Mutating an antibody Fv against human alsin (ALS2)

Target sequence, from alsin: GYIASLHELATTERRFYSKLSDIKSQILRPLLSLENLGTTTTVQLLQEVASRFSKLCYLIGQHGASLSSFLHGVKEARSLVILKHSSLFLDSYTEYCTSITNFLVMGGFQLLAKPAIDFLNKNQELLQDLSEVNDENTQLMEILNTLFFLPIRRLHNYAKVLLKLATCFEVASPEYQKLQDSSSCYECLALHLGRK

Starting Fv, with heavy (H:) and light (L:) chains each numbered sequentially: VH: EVQLVESGAEVKKPGSSVKVSCKASGGTFSDYAISWVRQAPGQGPEWMGGIIPIFDTAEYAPKFQGRVTITADDFAGTVYMELSSLRSEDTAMYYCARESYWGDYFDYWGKGTTVTVSS VL: QSVLTQPPSVSAAPGQKVTISCSGSSSNIGDNYVSWYQQLPGTAPKLLIYDNNKRPSGIPDRFSGSKSGTSATLGITGLQTGDEANYYCGTWDSSLSAGYVFGGGTKLTVL

This is the structural model for those sequences.
Amino acid sequence: GYIASLHELATTERRFYSKLSDIKSQILRPLLSLENLGTTTTVQLLQEVASRFSKLCYLIGQHGASLSSFLHGVKEARSLVILKHSSLFLDSYTEYCTSITNFLVMGGFQLLAKPAIDFLNKNQELLQDLSEVNDENTQLMEILNTLFFLPIRRLHNYAKVLLKLATCFEVASPEYQKLQDSSSCYECLALHLGRK
Amino acid sequence: EVQLVESGAEVKKPGSSVKVSCKASGGTFSDYAISWVRQAPGQGPEWMGGIIPIFDTAEYAPKFQGRVTITADDFAGTVYMELSSLRSEDTAMYYCARESYWGDYFDYWGKGTTVTVSS
Amino acid sequence: QSVLTQPPSVSAAPGQKVTISCSGSSSNIGDNYVSWYQQLPGTAPKLLIYDNNKRPSGIPDRFSGSKSGTSATLGITGLQTGDEANYYCGTWDSSLSAGYVFGGGTKLTVL
């Protein structure tokens, strides 16, 4: 029912946050701490990716914490942040995906300087674990692409959970309509960003 | 450019409460963590706690747990800090500060507002 | 007493170099990134260094930061009279109900 769907959202949000937090702390921050990453243009594009990734990671972490507090008090659906502030979440996902796409189109991780490439190679096992790529023969660049596009999968999950929450209300109710409309927005964005 | 603006200076008696507000100029800050940091005369800054207005979830430093309440009015775009059971050692400059998404540091600070506690 | 320990004052002549230390523990400086803040007389603190050694846009390269173990250091070269200020280190503390902690500050006097 309604409470079970909120528990699902909270649990999966904490797991997703944990993964993004590990990517930021173990890969992005150490990588960007290196003195020589590459050309000015490549570094600027990677910094934009990191900035947008950090905002997304932060919002998801705070959303997970808010849901835990929310479940203790059992709040109305209209207080749910992915519904109330959906444009913030949708824009944050769009901005992130645009940044990683721009970086990859311009050559991406292949254009990083040797110290950065060496860092990524040294951490290939961690990258593979975080990306959940099972084939140990998978190339580093494919692992990195899979890893940095994980957020698109989360949008589908938001759409599914919002639709499950909607089924707890009468079809004619304002709550049902708001939840279904929001679910459609998240699904539409996920499909749009997936084509990129 | 974002600027943070605190409400005006206050003079209070011991045992009373004070409520200070913070609002952004030139943009919104509803999706950023907004912290309250105080600085007693001649001393270093001291983090009191913070809130992200859209999530309405506050964190507090252990020293202030039980005496400080941080809230937000997300429609007004305003964050509030209320400190109760005031003592003379609460005399300080009170700042709001915006936390960066990248790391745990404060990239924008208000000008601060003075709270004076005296008999 | 501040969780992070800084010398109360340092001084040097214009054009010289100074360093300001910040000492903590494994739960703060050891495990977390260090930031430095400059507070000019009568003003609010301003971010000077983040992520141990990175400068925000607009901060000149004569300001530098480093971290080793549970200690952090702010370096200032080519001292100018306008650098006369209080300097604070700050970092997150992972222990207990963790929060952000600041050093007690170091007053820089440019003689």

Every structure and outcome here comes from prediction, and nothing has been measured.

What happens when the starting Fv, our template, takes the mutations H:D56G, H:T57E and L:K54W?

Result: The design ranks far worse. In the template, L:Lys54 hydrogen-bonds to the backbone of Leu32 (residues without a prefix are alsin's), while H:Asp56 and H:Thr57 make no lasting contact. The mutant cannot be placed reliably on the target, so no single mutation can be blamed.

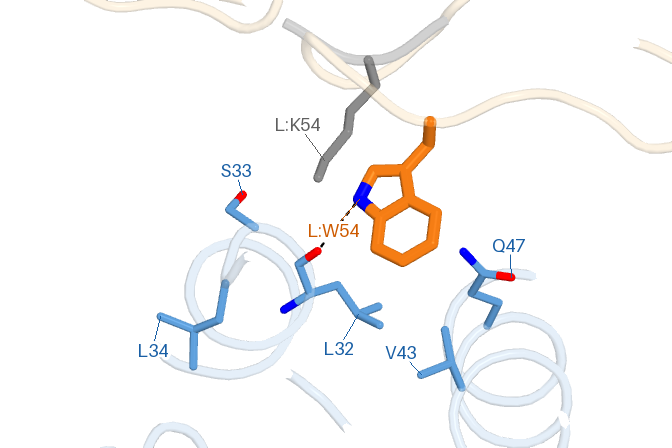
L:K54W near Leu32, Ser33 and Gln47, with the old side chain gray, the new one orange and target residues blue. These views use one predicted model apiece and draw its polar contacts as dashes; the text follows the consensus of the predictions, so the two can differ.

How does H:E59K fare together with L:Y100W?

Result: The pair is predicted to be neutral, and the template stays. Neither position, in CDR-H2 and CDR-L3 respectively, engages alsin before or after. Elsewhere, the framework residue H:Asp74 loses its salt bridge to Lys84.

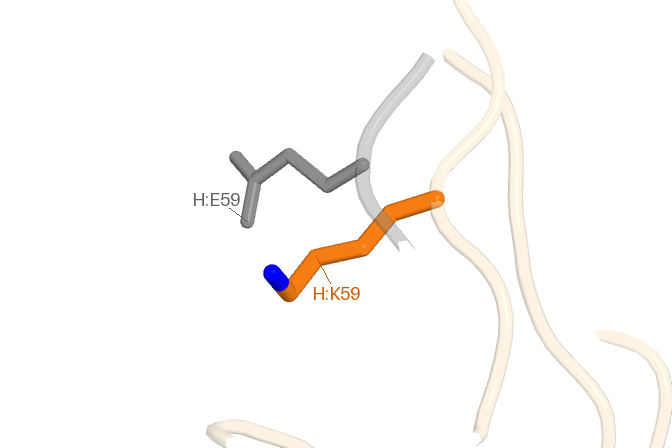
H:E59K, with no target residue close enough to draw.

What does H:D56G do alone?

Result: The ranking is about unchanged, and the mutation is not kept. Glycine grazes Glu76 and Arg78, where aspartate had no stable partner. Removing this CDR-H2 side chain is therefore not enough to explain the first design's fall.

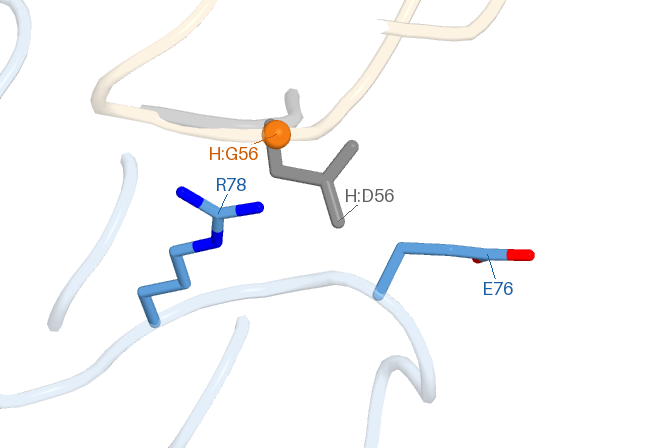
H:D56G beside alsin's Glu76 and Arg78.

What if H:E59K is paired with L:S94D?

Result: This design comes out ahead in the prediction and becomes the template. Neither site holds on to alsin with its old or new side chain, and the H:Asp74 bridge to Lys84 is lost, so the contacts do not explain the gain.

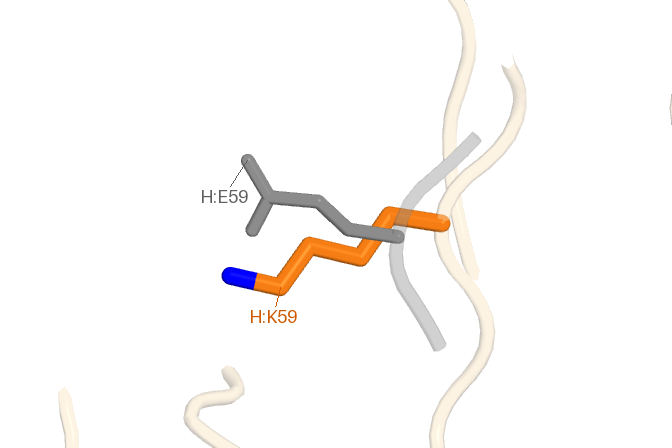
The H:E59K site, with no alsin residue in drawing range.

How does the template respond to H:F55L with L:Y33D?

Result: The modelled interaction gets much weaker. H:Phe55 in CDR-H2 had rested against Leu59, Gln62, His63, Val81 and Phe89, and L:Tyr33 in CDR-L1 against Arg29. Without them, no dependable binding position emerges. The broad aromatic rings probably supply packing that smaller side chains cannot, though their contributions are not separated here.

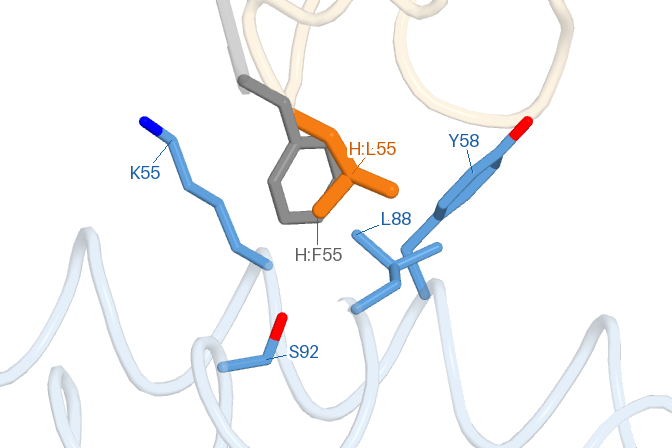
H:F55L, with the old binder laid onto the new pose, near Lys55, Tyr58, Leu88 and Ser92.

What follows from H:K59N plus the reversion L:D94S?

Result: The design ranks worse. Both sites remain without steady contact. H:Asp74 regains its bridge to Lys84, while H:Ile54 loses its packing against Leu88. That lost nonpolar contact may matter, but its link to either mutation is unclear.

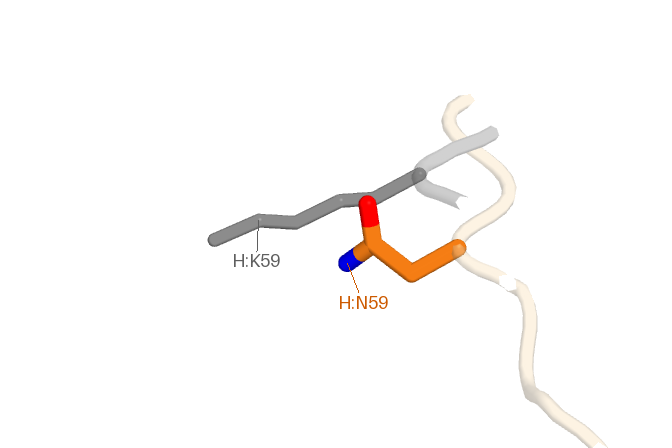
H:K59N, with no target residue near enough to show.

And if L:D94S comes with L:A98E instead?

Result: The prediction is about level, and the template stands. Neither CDR-L3 position engages alsin, and the H:Asp74 bridge returns. L:Asp94 looks dispensable while H:Lys59 is present, although the new glutamate could be standing in for its charge.

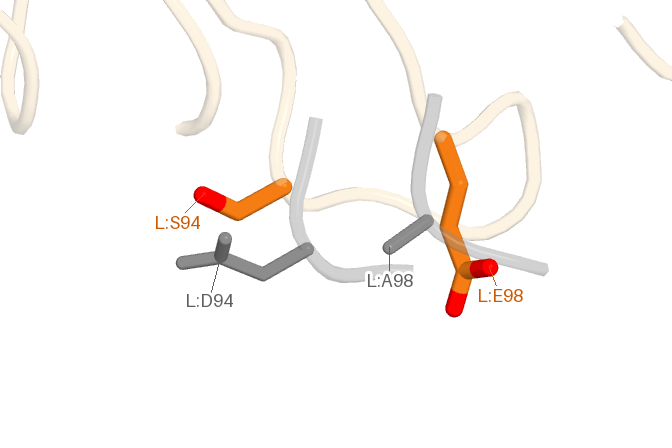
L:D94S and L:A98E, with no alsin residue close enough to appear.

What comes of combining H:D56G, H:T57E, L:K54R and L:D94S?

Result: The design ranks slightly better, and all four mutations enter the template. H:Glu57 now brushes Ser69, and L:Arg54 lies against Leu32 where lysine lay against Ser33. The other two sites stay out of contact. H:Trp102 gains packing with Ser54, and H:Asp74 bridges to Lys84 again. The first design had the same heavy-chain mutations, which suggests that a flexible, positive residue suits L:54 better than bulky tryptophan, though the backgrounds also differ at H:59.

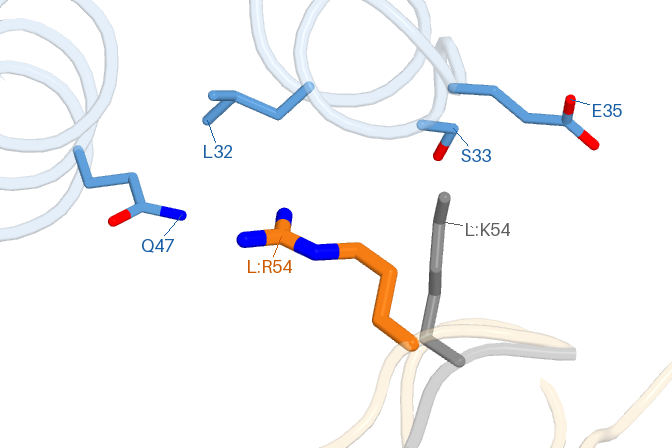
L:K54R among Leu32, Ser33, Glu35 and Gln47.

Where do H:S30R, H:D31L and H:E57T take the design?

Result: It comes out slightly behind in the prediction. H:Asp31 in CDR-H1 had formed a salt bridge with Lys55 and touched Leu88. Leucine packs against Lys55, Leu59 and Leu88 but cannot pair with the charge. H:Arg30 only skims His85, and H:Thr57 gives up the light touch on Ser69. The lost bridge is a plausible cost, perhaps partly repaid by packing.

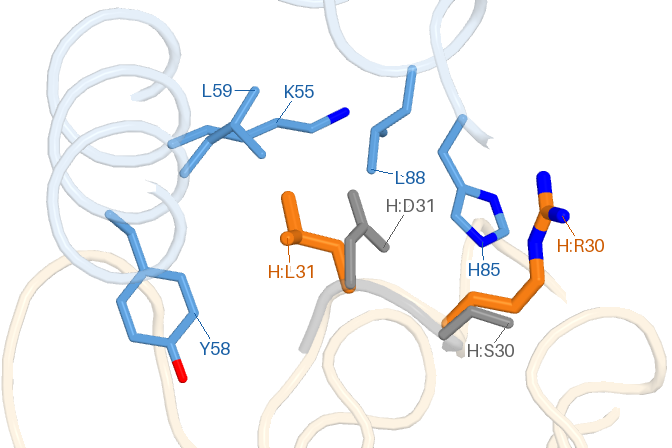
H:D31L and H:S30R with Lys55, Leu59, His85 and Leu88.

What is the effect of H:G103E together with L:N53K?

Result: The pair is computed to be highly unfavorable. H:Gly103 in CDR-H3 lay just within reach of Lys24 and Arg29, whereas glutamate leans on Tyr58, which H:Tyr101 stops packing against. H:Asp74 loses Lys84 and His85. New polar links, including a bridge from H:Asp104 to Arg29, evidently do not compensate. L:53 grazes Ser33 with either side chain.

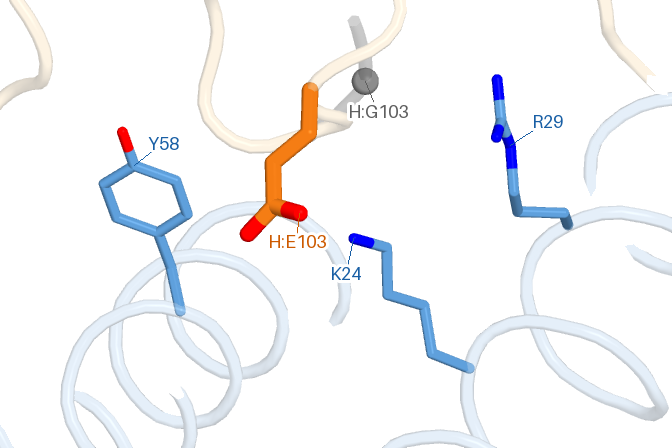
H:G103E near Lys24, Arg29 and Tyr58.

How does H:G103E behave by itself?

Result: It is predicted to be deleterious, though less so than the pair. Glutamate packs against Tyr58 and bridges to Lys24, but H:Trp102 loses its backbone hydrogen bond to Lys24 and its contact with Leu28. The H:Asp74 bridge also goes. Glycine probably lets this loop seat its aromatic residues, which a new charge pair does not make up for.

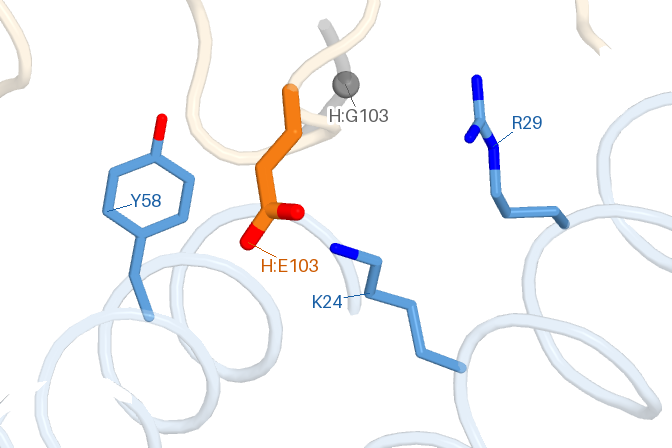
The single mutation H:G103E with Lys24, Arg29 and Tyr58.

What about H:S30R, H:I54L and H:E57T?

Result: The modelled interaction gets weaker. H:Leu54 keeps isoleucine's contact with His85 and adds Leu88, yet H:Asp74 lets go of Lys84 and His85. H:Arg30 hardly reaches His85, and the touch on Ser69 disappears. The other two mutations cost less alongside H:D31L, so leucine's different branching may fit this patch poorly.

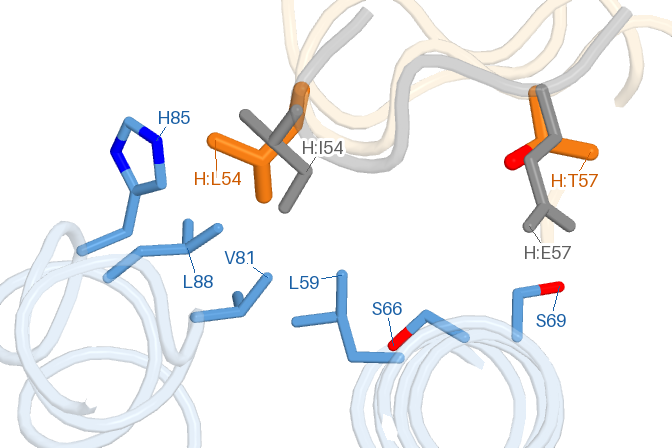
H:I54L and H:E57T with Ser69, Val81, His85 and Leu88.

How does the prediction treat L:D31E?

Result: It is computed to be neutral and is not retained. Neither acid at this CDR-L1 position has a stable partner on alsin. The H:Asp74 bridge to Lys84 breaks without evident cost, suggesting that it is not decisive.

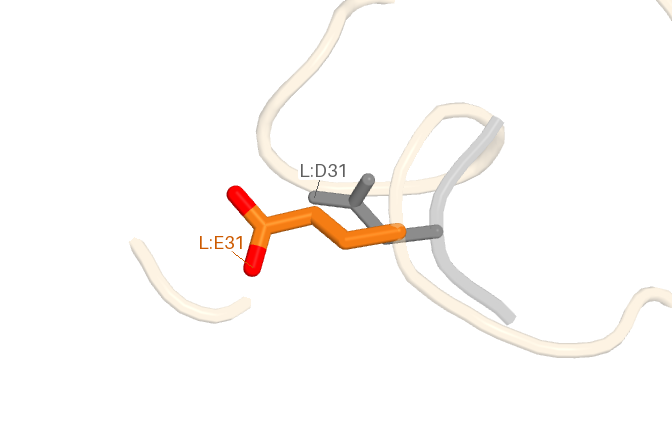
L:D31E, with no target residue within drawing distance.

What do L:D31N, L:N32K and L:N53K do together?

Result: They are predicted to be beneficial and join the template. L:31 and L:32 still make no lasting contact, L:Lys53 skims Ser33 as asparagine did, and H:Asp74 gains packing against His85. The light chain becomes more positive, but direct contacts offer little explanation. L:N53K, earlier paired with H:G103E, is at least tolerated here.

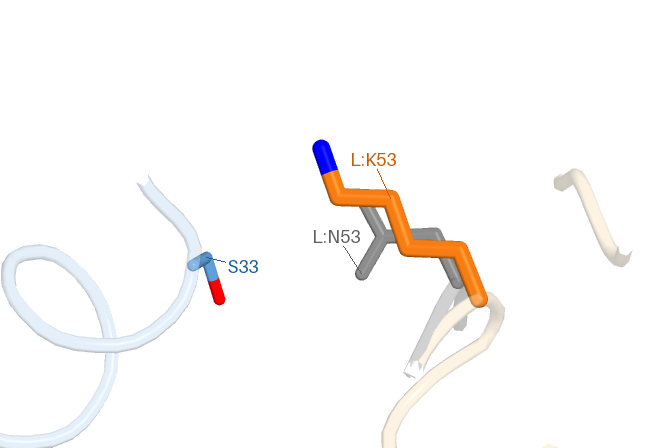
L:N53K next to alsin's Ser33.

What happens when L:R54S shortens a CDR-L2 side chain?

Result: The design ranks about the same, and arginine stays. Serine gives up the packing against Leu32 and makes nothing in its place, so that contact appears to contribute little.

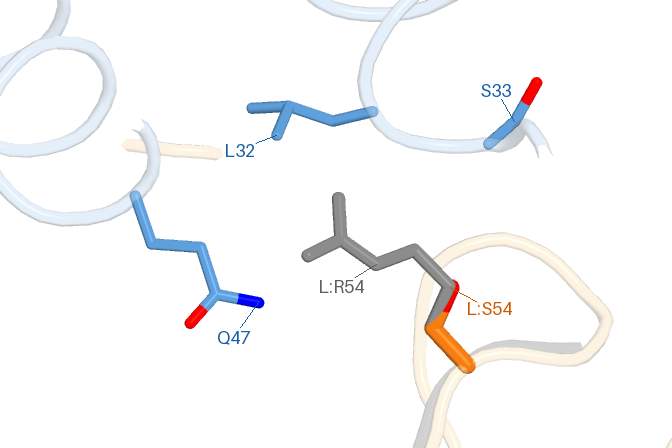
L:R54S with Leu32, Ser33 and Gln47.

How do H:S30R, H:D31E and H:R98K fare?

Result: The design falls far behind in the prediction. H:Glu31 keeps the bridge to Lys55 and packs against Lys55 and Leu88, while H:30 trades a faint touch on Leu88 for one on His85. H:98 has no steady contact either way. Around them, Tyr58 gains hydrogen bonds from the CDR-H3 backbone but loses H:Ile52, H:Ile54 leaves Val81, and the H:Asp74 bridge breaks. The longer acid or altered support at the base of CDR-H3 may shift the loops.

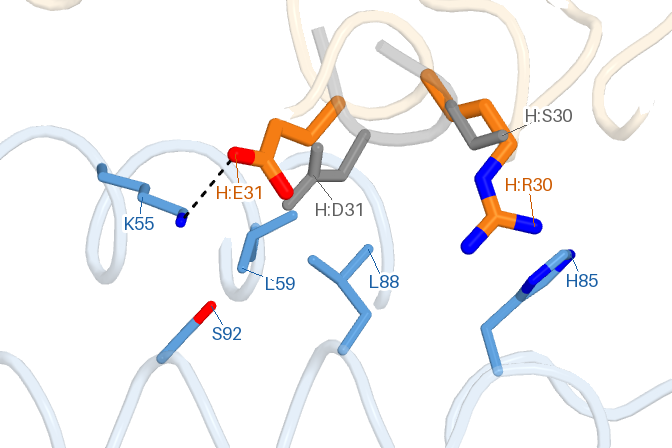
H:D31E and H:S30R near Lys55, Leu59, His85 and Leu88.

What does H:S30R do on its own?

Result: It is predicted to be neutral, leaving the template unchanged. Where serine only brushed Leu88, arginine packs against it and hydrogen-bonds to His85. H:Phe55 and H:Tyr101 gain contacts, while H:Ile54 loses Val81. The earlier setbacks involving H:S30R therefore probably depended on its companions.

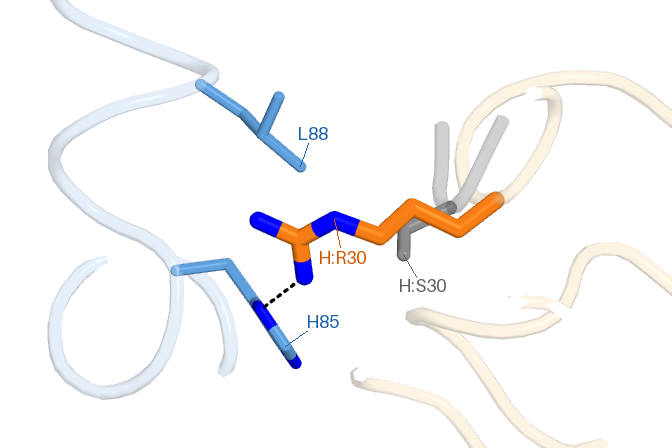
H:S30R beside His85 and Leu88.

What if H:S30R is joined by L:S35N?

Result: The pair comes out slightly ahead in the prediction and is kept. H:Arg30 again engages His85 and Leu88, while L:Arg54 stops packing against Leu32. Since arginine alone was neutral, L:S35N seems to tip the balance. Neither residue at L:35 steadily contacts alsin, so any effect is presumably indirect.

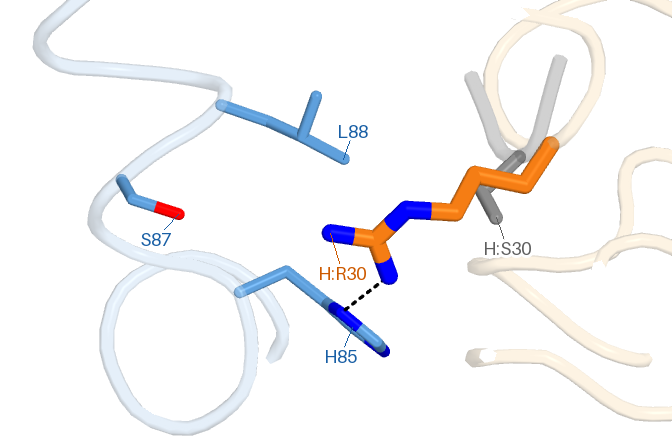
H:S30R with His85, Ser87 and Leu88.

What does H:W102E do in CDR-H3?

Result: The modelled interaction gets far weaker, and tryptophan stays. It had spread across Lys24, Leu28, Arg29, Leu32 and Ala50, with a backbone hydrogen bond to Lys24. Glutamate exchanges all this for packing and a hydrogen bond at Ser51, and H:Glu57 loses its hydrogen bond to Ser69. Despite its positive charges, this patch seems to prefer a large ring that covers the leucines and the nonpolar stems of lysine and arginine.

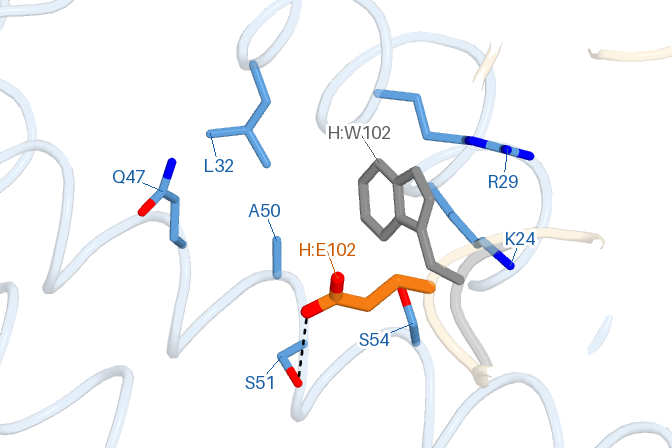
H:W102E among Lys24, Arg29, Leu32, Ala50 and Ser51.

The best design overall carries H:S30R, H:D56G, H:T57E, H:E59K, L:D31N, L:N32K, L:S35N, L:N53K and L:K54R, and it ranks far better than the starting Fv, with a confidently predicted interface.

Its sequence: VH: EVQLVESGAEVKKPGSSVKVSCKASGGTFRDYAISWVRQAPGQGPEWMGGIIPIFGEAKYAPKFQGRVTITADDFAGTVYMELSSLRSEDTAMYYCARESYWGDYFDYWGKGTTVTVSS VL: QSVLTQPPSVSAAPGQKVTISCSGSSSNIGNKYVNWYQQLPGTAPKLLIYDNKRRPSGIPDRFSGSKSGTSATLGITGLQTGDEANYYCGTWDSSLSAGYVFGGGTKLTVL

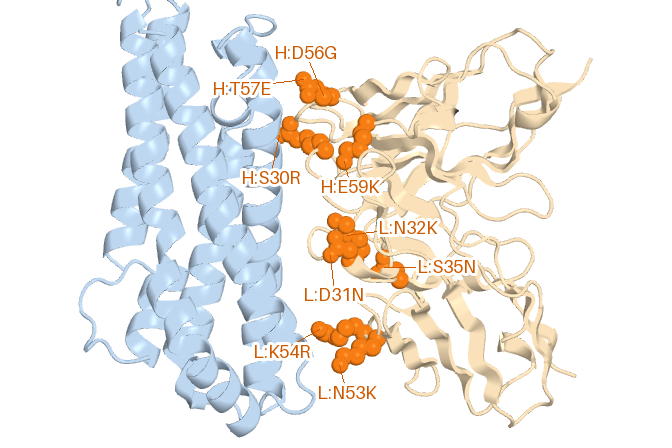
The whole final complex, with alsin pale blue, the binder pale orange and side chains that differ from the start as orange spheres.

Against this largely helical face of alsin, the predictions favor an aromatic core supplied by the heavy chain. H:Trp102 covers the patch around Leu28 and Leu32, and H:Gly103 appears to give it room. Both are supported by single mutations. H:Tyr101 lies along Ser54, Lys55 and Tyr58. In CDR-H2, the favored side chains are nonpolar: H:Ile52 against Tyr58 and Gln62, H:Ile54 against Val81, His85 and Leu88, and H:Phe55 against Gln62, His63 and Val81. The case for these rests on modelled contacts or combined mutations.

Around the core, the favored design meets alsin's positive residues with acids, H:Asp31 at Lys55 and L:Asp51 at Arg29, with L:Tyr33 also resting on Arg29. The bridge from H:Asp74 to Lys84 seems optional. H:Arg30 and H:Glu57 add hydrogen bonds to His85 and Ser69, and L:54 accepts lysine, arginine or serine. Several gains accompany lysines that make little or no contact, for reasons the structures leave open.

The predictions argue against glutamate at H:102 or H:103, and against shrinking H:Phe55 and L:Tyr33 together. With less certainty, they discourage tryptophan at L:54 and even conservative swaps at H:31, H:54 or H:98. They favor keeping the aromatic packing intact over adding a salt bridge that disturbs it.